Mutating an antibody Fv against a CdiA tRNA nuclease domain

The target is a protein from an unclassified Microcoleus that contains a tRNA nuclease CdiA C-terminal domain, and the sequence used here may be a single domain of it.

Target sequence: MYSRTPDAEIDGEISEFKELTKSTKNIRYRLQEGISRAKNQGAAAVIIHINRDSYEFWKINDGIRKAFYSDERQLIQNIILVFNSEEVQQITREEWENGRRF

The site includes the target's K25, N26 and R28, the stretch from R52 through R65, a strand from Q89 to I91, and the terminal R100, R101 and F102. It mixes charged side chains with aromatic ones such as Y55, F57 and W58.

Starting Fv: VH: QVQLVQSGAEVKKPGASVKVSCKASGYTFTDSDINWVRQAPGQGLEWMGWIDPGDDETNYAQKVQGRVTMTADTSTSTAYMDLRSLRSDDTAVYYCARSPTVKNINSPENVPVWGQGTTVTVSS VL: DIVMTQTPLSLSVTPGQPASISCKSSQSLLLINGKNQLYWYLQKPGQPPQLLIYEGSNRLSGVPDRFSGSGSGTDFTLKISRVEAEDVGIYYCMQLFTPNTTFGQGTKVEIK

Co-folded model of the target and the binder:
Amino acid sequence: MYSRTPDAEIDGEISEFKELTKSTKNIRYRLQEGISRAKNQGAAAVIIHINRDSYEFWKINDGIRKAFYSDERQLIQNIILVFNSEEVQQITREEWENGRRF
Amino acid sequence: QVQLVQSGAEVKKPGASVKVSCKASGYTFTDSDINWVRQAPGQGLEWMGWIDPGDDETNYAQKVQGRVTMTADTSTSTAYMDLRSLRSDDTAVYYCARSPTVKNINSPENVPVWGQGTTVTVSS
Amino acid sequence: DIVMTQTPLSLSVTPGQPASISCKSSQSLLLINGKNQLYWYLQKPGQPPQLLIYEGSNRLSGVPDRFSGSGSGTDFTLKISRVEAEDVGIYYCMQLFTPNTTFGQGTKVEIK
């Protein structure tokens, strides 16, 4: 389970950890809100634990899209997903702007 | 067994509304989106929108935006599609379908089934 | 919206012969995890559509191995190695890369 405060640095950036659980409703909004809060706490990277089996990648991507849209200064530069299988996926802002998606 | 069972056929006049129901069983209703897809006679599949029964979030196809409302009743595990201001070109078979994007799609509880379809005929 | 283009729109096949259906998307459907958000459906006469292939190349449980999906990004192919009478119907590709789902026009497969 991940803390809401900065727990680690990745490549010299402050990272915030967020979690989506079985009880999380409206994944798209929760991702948007969580990334925006991490930005406001000074993070440049957000680590999100996908701690549920029921999810769709397009909903995850849409939440990120909304968060990046409202991040006009481009302060968030990395999104990292950690799955229950311990698989880790990462997308940089540059990759995102080039059309890459989770 | 995962099932989506839809309400019966409807005959409507132009300008009327139709509300099609889709009752889910065999899985946790709030775990999957319900899509609505229609098919006019002799035509291909046309996506109309989806609803997430977990939080009532909806997303509608541009072509029906403003005329459609999708709702879900978690107490009866039933989704509804209400299409208003009907026109003759709304004559179609209307399907509800579970999203095929769930993890473990081959597990019995995750089978991405479609409902049997509901024929809506709009004629004067 | 992502435009999905199928070719051919109609296909008449001698039983036991192969069939091939192309689906092209107006933008890449490939996620960074290597999975394509591309799905193949078969609609048999008088039935609702049924899923055959998910994520570009994976057969749903119970789908015969004569069906195979291939391709990546924008170009996808469904192949039937030996067409049987039960394979008759309309085949659709569908994308789930964006919140707005779109289908190809459909490919009608008939036995001649």

Residues are numbered sequentially along each chain, not by an antibody scheme. Every structure here is predicted, and every verdict on binding is computed from those structures rather than measured.

The first variant carries light-chain N33R, in CDR-L1, where the asparagine only grazes target F57 and Q89. Following this mutation, the complex shows impaired predicted binding, so the starting design stays. The variant cannot be placed on the target with confidence. A long, positive side chain may be hard to accommodate on a loop that faces target R100 and R101.

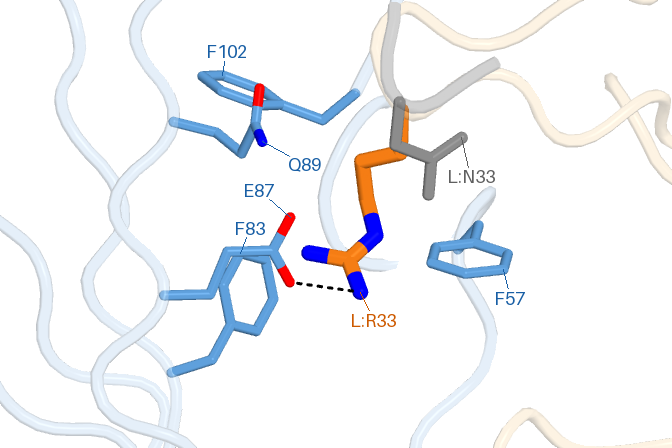
Light-chain N33R near target F57, Q89 and F102, with the old side chain in gray, the new one in orange and target residues in blue. Here and below, any dashes link polar atoms that lie close in one sampled model; only those that persist from model to model count as bonds in the text.

Light-chain L31, in the same loop, rests against target F57, R101 and F102. It is L31E that is evaluated here, and the result is predicted to be a far looser binder than the start. No reliable pose emerges. Although glutamate could in principle pair with target R101, the two phenylalanines probably call for a nonpolar partner.

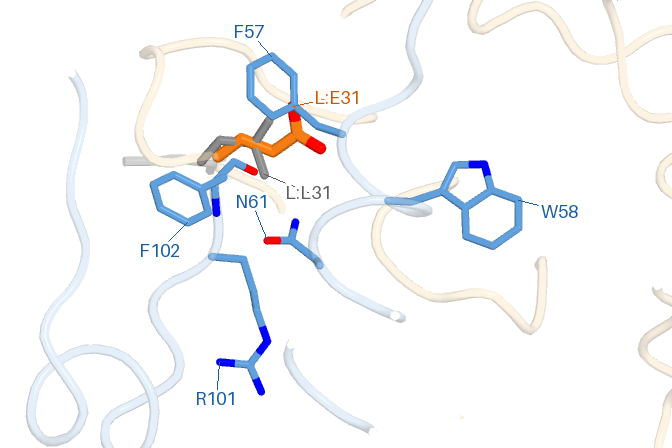
Light-chain L31E with target F57, W58, R101 and F102.

Heavy-chain D52, in CDR-H2, forms a salt bridge with target K59. When introduced into this binder, D52G impairs predicted binding and is dropped. The model leaves the binding mode uncertain. Glycine has no side chain to offer the lysine, which is the simplest explanation, though it may also loosen the loop.

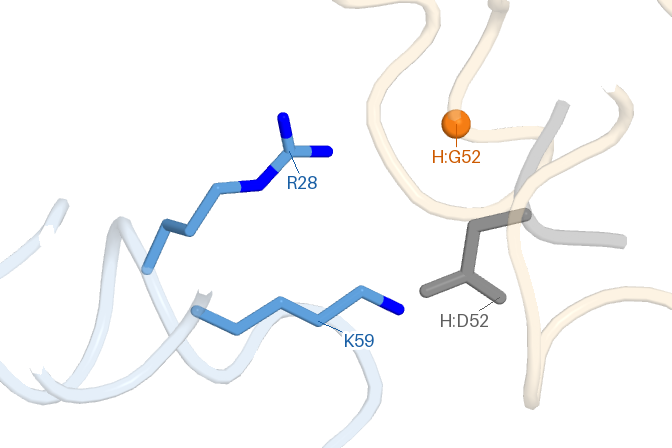
Heavy-chain D52G with target R28 and K59.

Heavy-chain I105, in CDR-H3, makes no consistent contact with the target. As long as I105M is included, the binder is expected to outbind the start, and this variant becomes the best design so far. The methionine also stays clear of the target, while heavy-chain K103 moves from target Y55 to S54. The contacts do not explain the gain, which may reflect a change in how the loop settles.

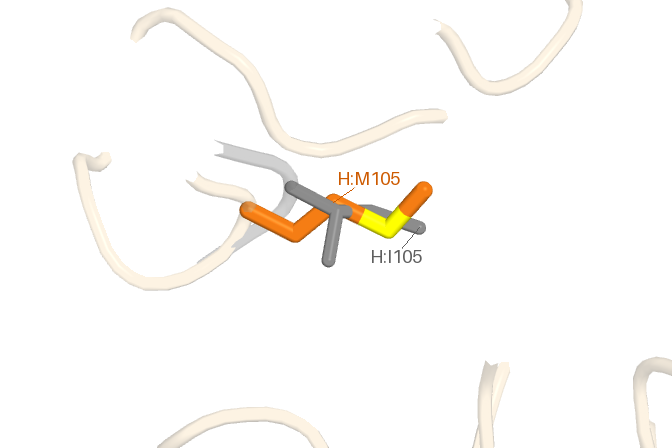
Heavy-chain I105M, with no target residue close enough to draw.

Light-chain I32, in CDR-L1, nestles among target I91, R100, R101 and F102, and its backbone hydrogen-bonds to that of R101. Following I32L, the complex shows weaker modelled binding than the best design so far, so isoleucine stays. Leucine keeps the same neighbours and the hydrogen bond, leaving no obvious cause. Isoleucine branches closer to the backbone and may simply fit better.

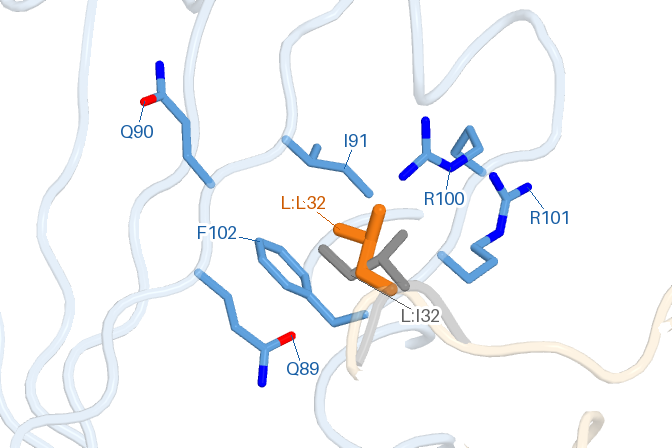
Light-chain I32L with target I91, R100, R101 and F102.

Heavy-chain V102, in CDR-H3, lies against target Y55 and F57 and shares a backbone hydrogen bond with Y55. With V102L under evaluation, the binder is predicted to hold the target far more loosely than the best design so far. Its position on the target becomes unreliable. Valine's branch at the beta carbon favors an extended backbone, and leucine may support that hydrogen-bonding geometry less well.

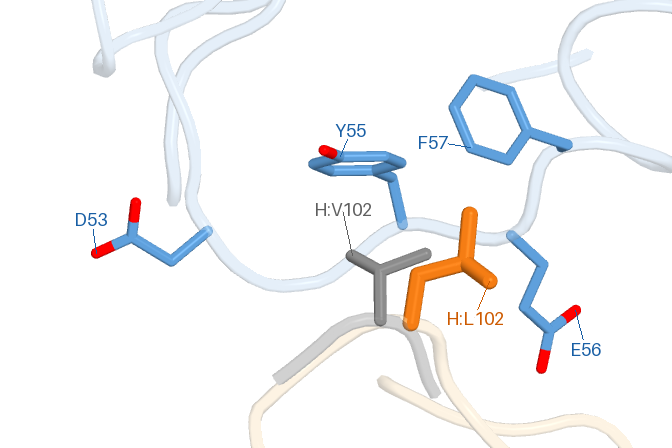
Heavy-chain V102L with target D53, Y55, E56 and F57.

The next variant combines heavy-chain D55S and V102I with light-chain P99E. In CDR-H2, D55 touches target N26 and hydrogen-bonds to its backbone. V102 sits against target Y55 and F57 as before, and P99, in CDR-L3, leans on target W58. When introduced together, these mutations improve predicted binding, and all three are carried forward with I105M.

Heavy-chain S55 still touches target N26, without the hydrogen bond. Heavy-chain I102 keeps the beta branch and valine's contacts, and also reaches target D53. Light-chain E99 stays against target W58 and adds a salt bridge with R28, although it sits near the like-charged D62. Elsewhere, heavy-chain D33 gains a backbone hydrogen bond with target E56, heavy-chain E57 hydrogen-bonds to target N26, and heavy-chain T101 meets target Y55. This variant alone cannot show which mutation is responsible.

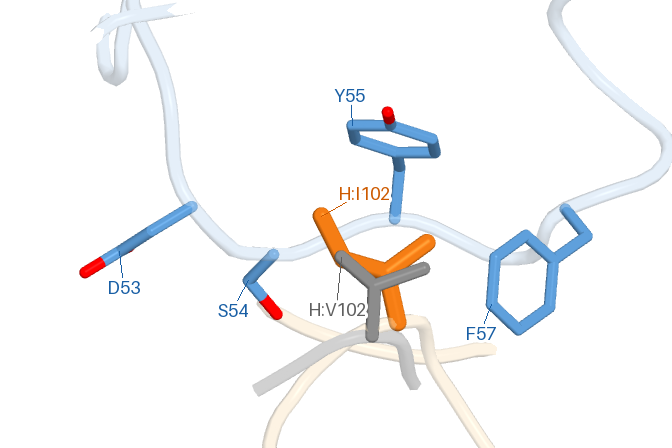
Heavy-chain V102I with target D53, S54, Y55 and F57.

Heavy-chain P100, in CDR-H3, just brushes target E56. With P100V included, the binder is expected to underperform the best design so far by a wide margin. Valine makes no lasting contact, and the pose shifts. Heavy-chain D33 and D52 gain salt bridges with target R28, but the backbone hydrogen bonds from heavy-chain D31 to target S54 and from heavy-chain D33 to target E56 disappear. Proline's rigid ring probably matters by shaping the loop.

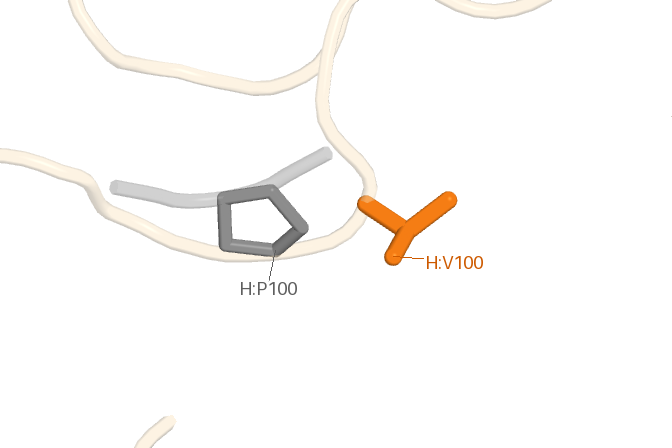
Heavy-chain P100V, with the previous binder superimposed on the new pose and no target residue near enough to draw.

Heavy-chain N104, also in CDR-H3, has no regular partner on the target. Following N104D, the complex shows improved predicted binding, making this the best design so far. Aspartate has no regular partner either, but heavy-chain T101 now touches target E56, and heavy-chain I102 touches target S54. The effect looks indirect, perhaps a better seating of the loop.

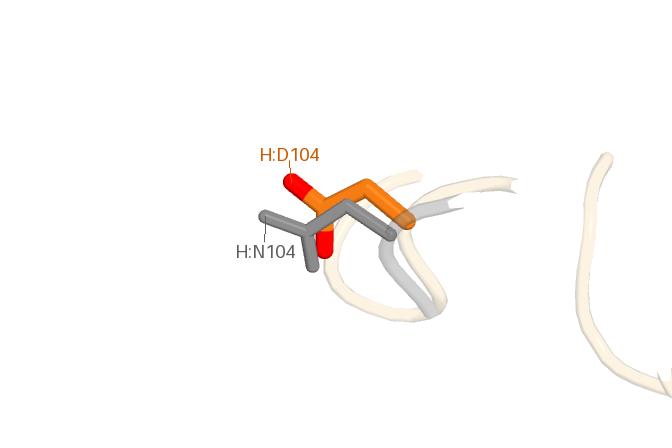
Heavy-chain N104D, with no target residue within drawing distance.

Heavy-chain G54, in CDR-H2, makes only glancing contact with target K25. The mutation evaluated is G54D, and it yields a far looser predicted binder than the best design so far. The aspartate meets target K25 and hydrogen-bonds to the backbone of N26, while heavy-chain D33 and D52 pair with target R28. However, the backbone hydrogen bonds with target S54 and E56 are lost. The added acid seems to draw the binder toward the basic patch at the expense of more useful contacts.

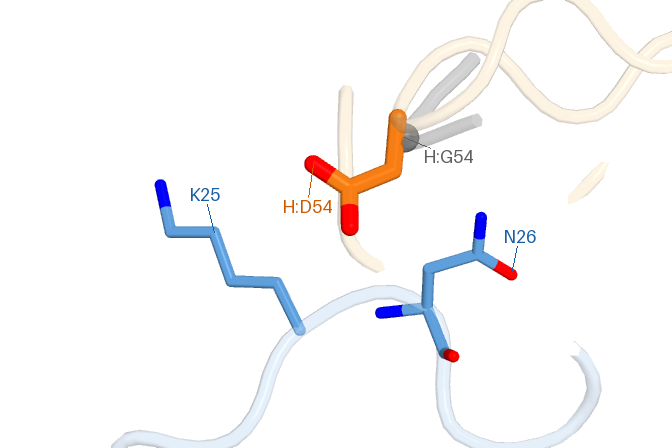
Heavy-chain G54D with target K25 and N26, the previous binder superimposed on the new pose.

Heavy-chain E57, in CDR-H2, hydrogen-bonds to target N26 and forms a salt bridge with R28. When introduced into the best design so far, E57D impairs computed binding. The salt bridge survives, but the hydrogen bond does not, and heavy-chain D33 and S99 lose contact with target E56. The shorter side chain probably cannot serve both partners.

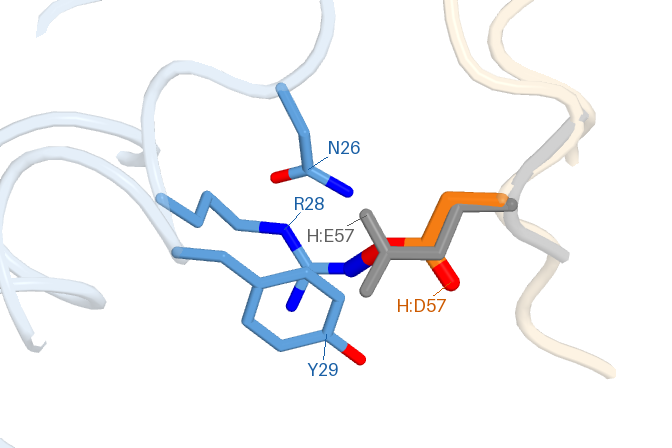
Heavy-chain E57D with target N26, R28 and Y29.

Another variant joins heavy-chain D52E with light-chain L31R and Q37L. D52 pairs with target K59, L31 rests against target F57 and F102, and Q37, in CDR-L1, also touches F57. As long as these mutations are included, the binder is expected to fall far short of the best design so far. No dependable pose is found, and the blame cannot be divided. Still, arginine again puts a charge at light-chain position 31, where glutamate alone fares badly.

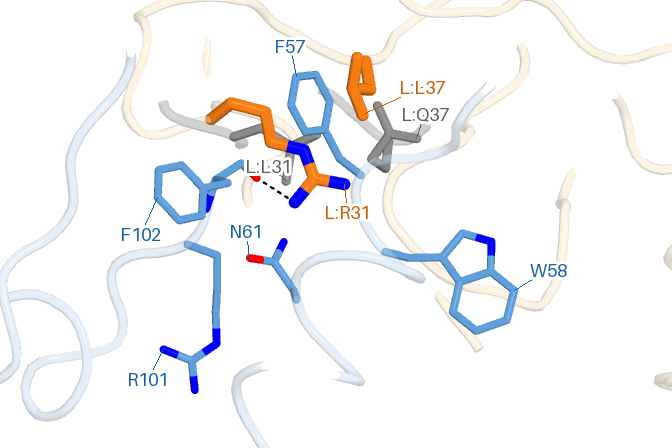
Light-chain L31R and Q37L with target F57, W58, R101 and F102.

Heavy-chain W50H and G54D are next combined with light-chain E99L. W50, in CDR-H2, lies against target R28 and W58, G54 skims K25, and E99 pairs with R28 while touching W58. Following these mutations, the complex shows greatly impaired predicted binding. Heavy-chain H50 and light-chain L99 both keep target W58 but lose R28, and heavy-chain D54 meets target K25. The backbone hydrogen bonds with target S54 and E56 vanish again. Because G54D is so costly alone, the other two mutations cannot be judged separately.

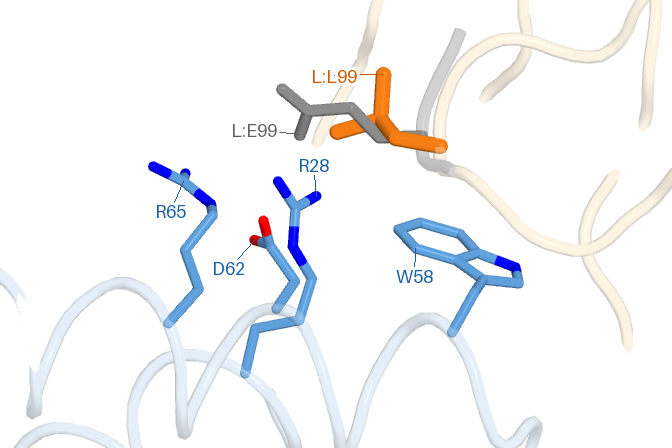
Light-chain E99L with target R28, W58, D62 and R65.

Heavy-chain S55 sits against target N26. Here S55D, which restores the starting residue, is evaluated, and the result is a far looser predicted binder than the best design so far. Aspartate touches target K25 and regains its hydrogen bond to the N26 backbone. Yet heavy-chain E57 loses its own bond to N26, and heavy-chain D33 comes away from target E56. This isolates serine as the better residue in this background and suggests, as G54D does, that an acid here misaligns the rest of the interface.

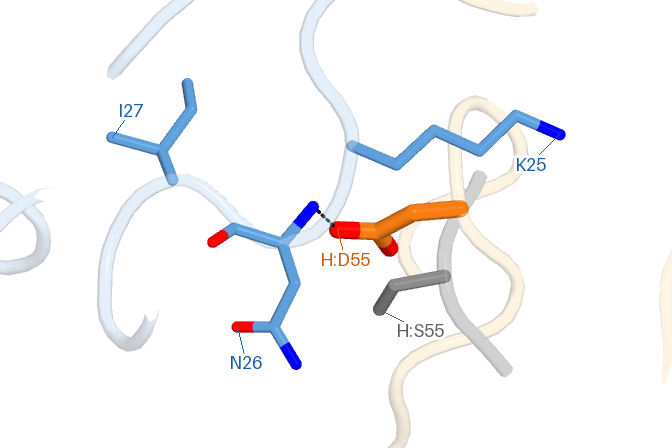
Heavy-chain S55D with target K25, N26 and I27.

A further variant combines heavy-chain W50H, G54D and T101V. W50 touches target R28 and W58, G54 skims K25, and T101, in CDR-H3, lies against Y55 and E56. When introduced together, they severely impair predicted binding. H50 keeps only target W58, D54 meets K25, and V101 merely grazes S54. Heavy-chain I102 picks up target E56, but heavy-chain D33 and S99 lose it. G54D could again account for the loss, so the effect of T101V remains open.

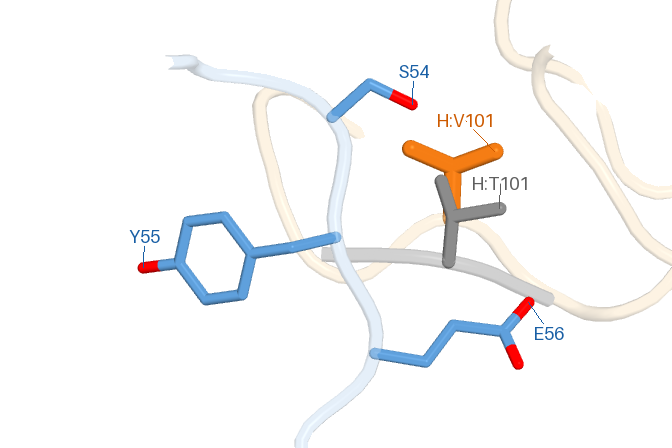
Heavy-chain T101V with target S54, Y55 and E56.

The best design overall carries heavy-chain D55S, V102I, N104D and I105M with light-chain P99E. Its interface is modelled with confidence, and it is predicted to bind far better than the start.

Final Fv: VH: QVQLVQSGAEVKKPGASVKVSCKASGYTFTDSDINWVRQAPGQGLEWMGWIDPGSDETNYAQKVQGRVTMTADTSTSTAYMDLRSLRSDDTAVYYCARSPTIKDMNSPENVPVWGQGTTVTVSS VL: DIVMTQTPLSLSVTPGQPASISCKSSQSLLLINGKNQLYWYLQKPGQPPQLLIYEGSNRLSGVPDRFSGSGSGTDFTLKISRVEAEDVGIYYCMQLFTENTTFGQGTKVEIK

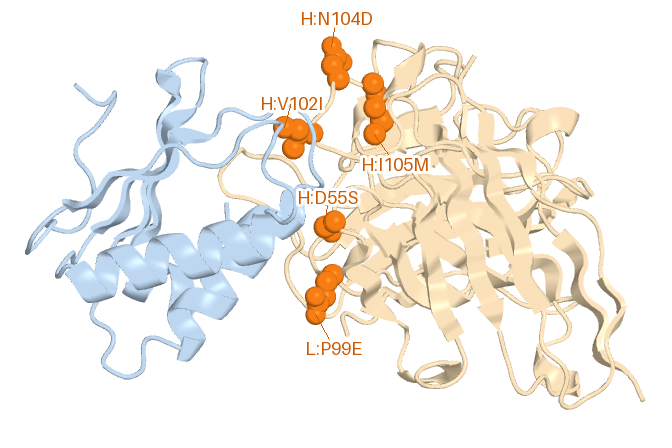
The whole final complex, with the target in pale blue, the binder in pale orange and side chains that differ from the start as orange spheres.

Against this target, the predictions favor nonpolar side chains at the aromatic patch: light-chain L31 against target F57 and F102, light-chain I32 against target I91 and R100 to F102, and a beta-branched residue at heavy-chain 102 against target Y55 and F57. They favor well-placed acids, with heavy-chain D33 and D52 at target K59 and the long heavy-chain E57 reaching target N26 and R28. Light-chain E99 and heavy-chain W50 also meet target R28 and W58, though neither is tested alone. In CDR-H3, proline at 100, aspartate at 104 and methionine at 105 are preferred despite little direct contact.

The predictions disfavor a charge at light-chain 31, arginine at light-chain 33, leucine at light-chain 32 or heavy-chain 102, and acids at heavy-chain 54 or 55, where glycine and serine do better. New salt bridges or hydrogen bonds around target K25, N26 and R28 appear to be a poor trade whenever the backbone hydrogen bond with target E56 is lost.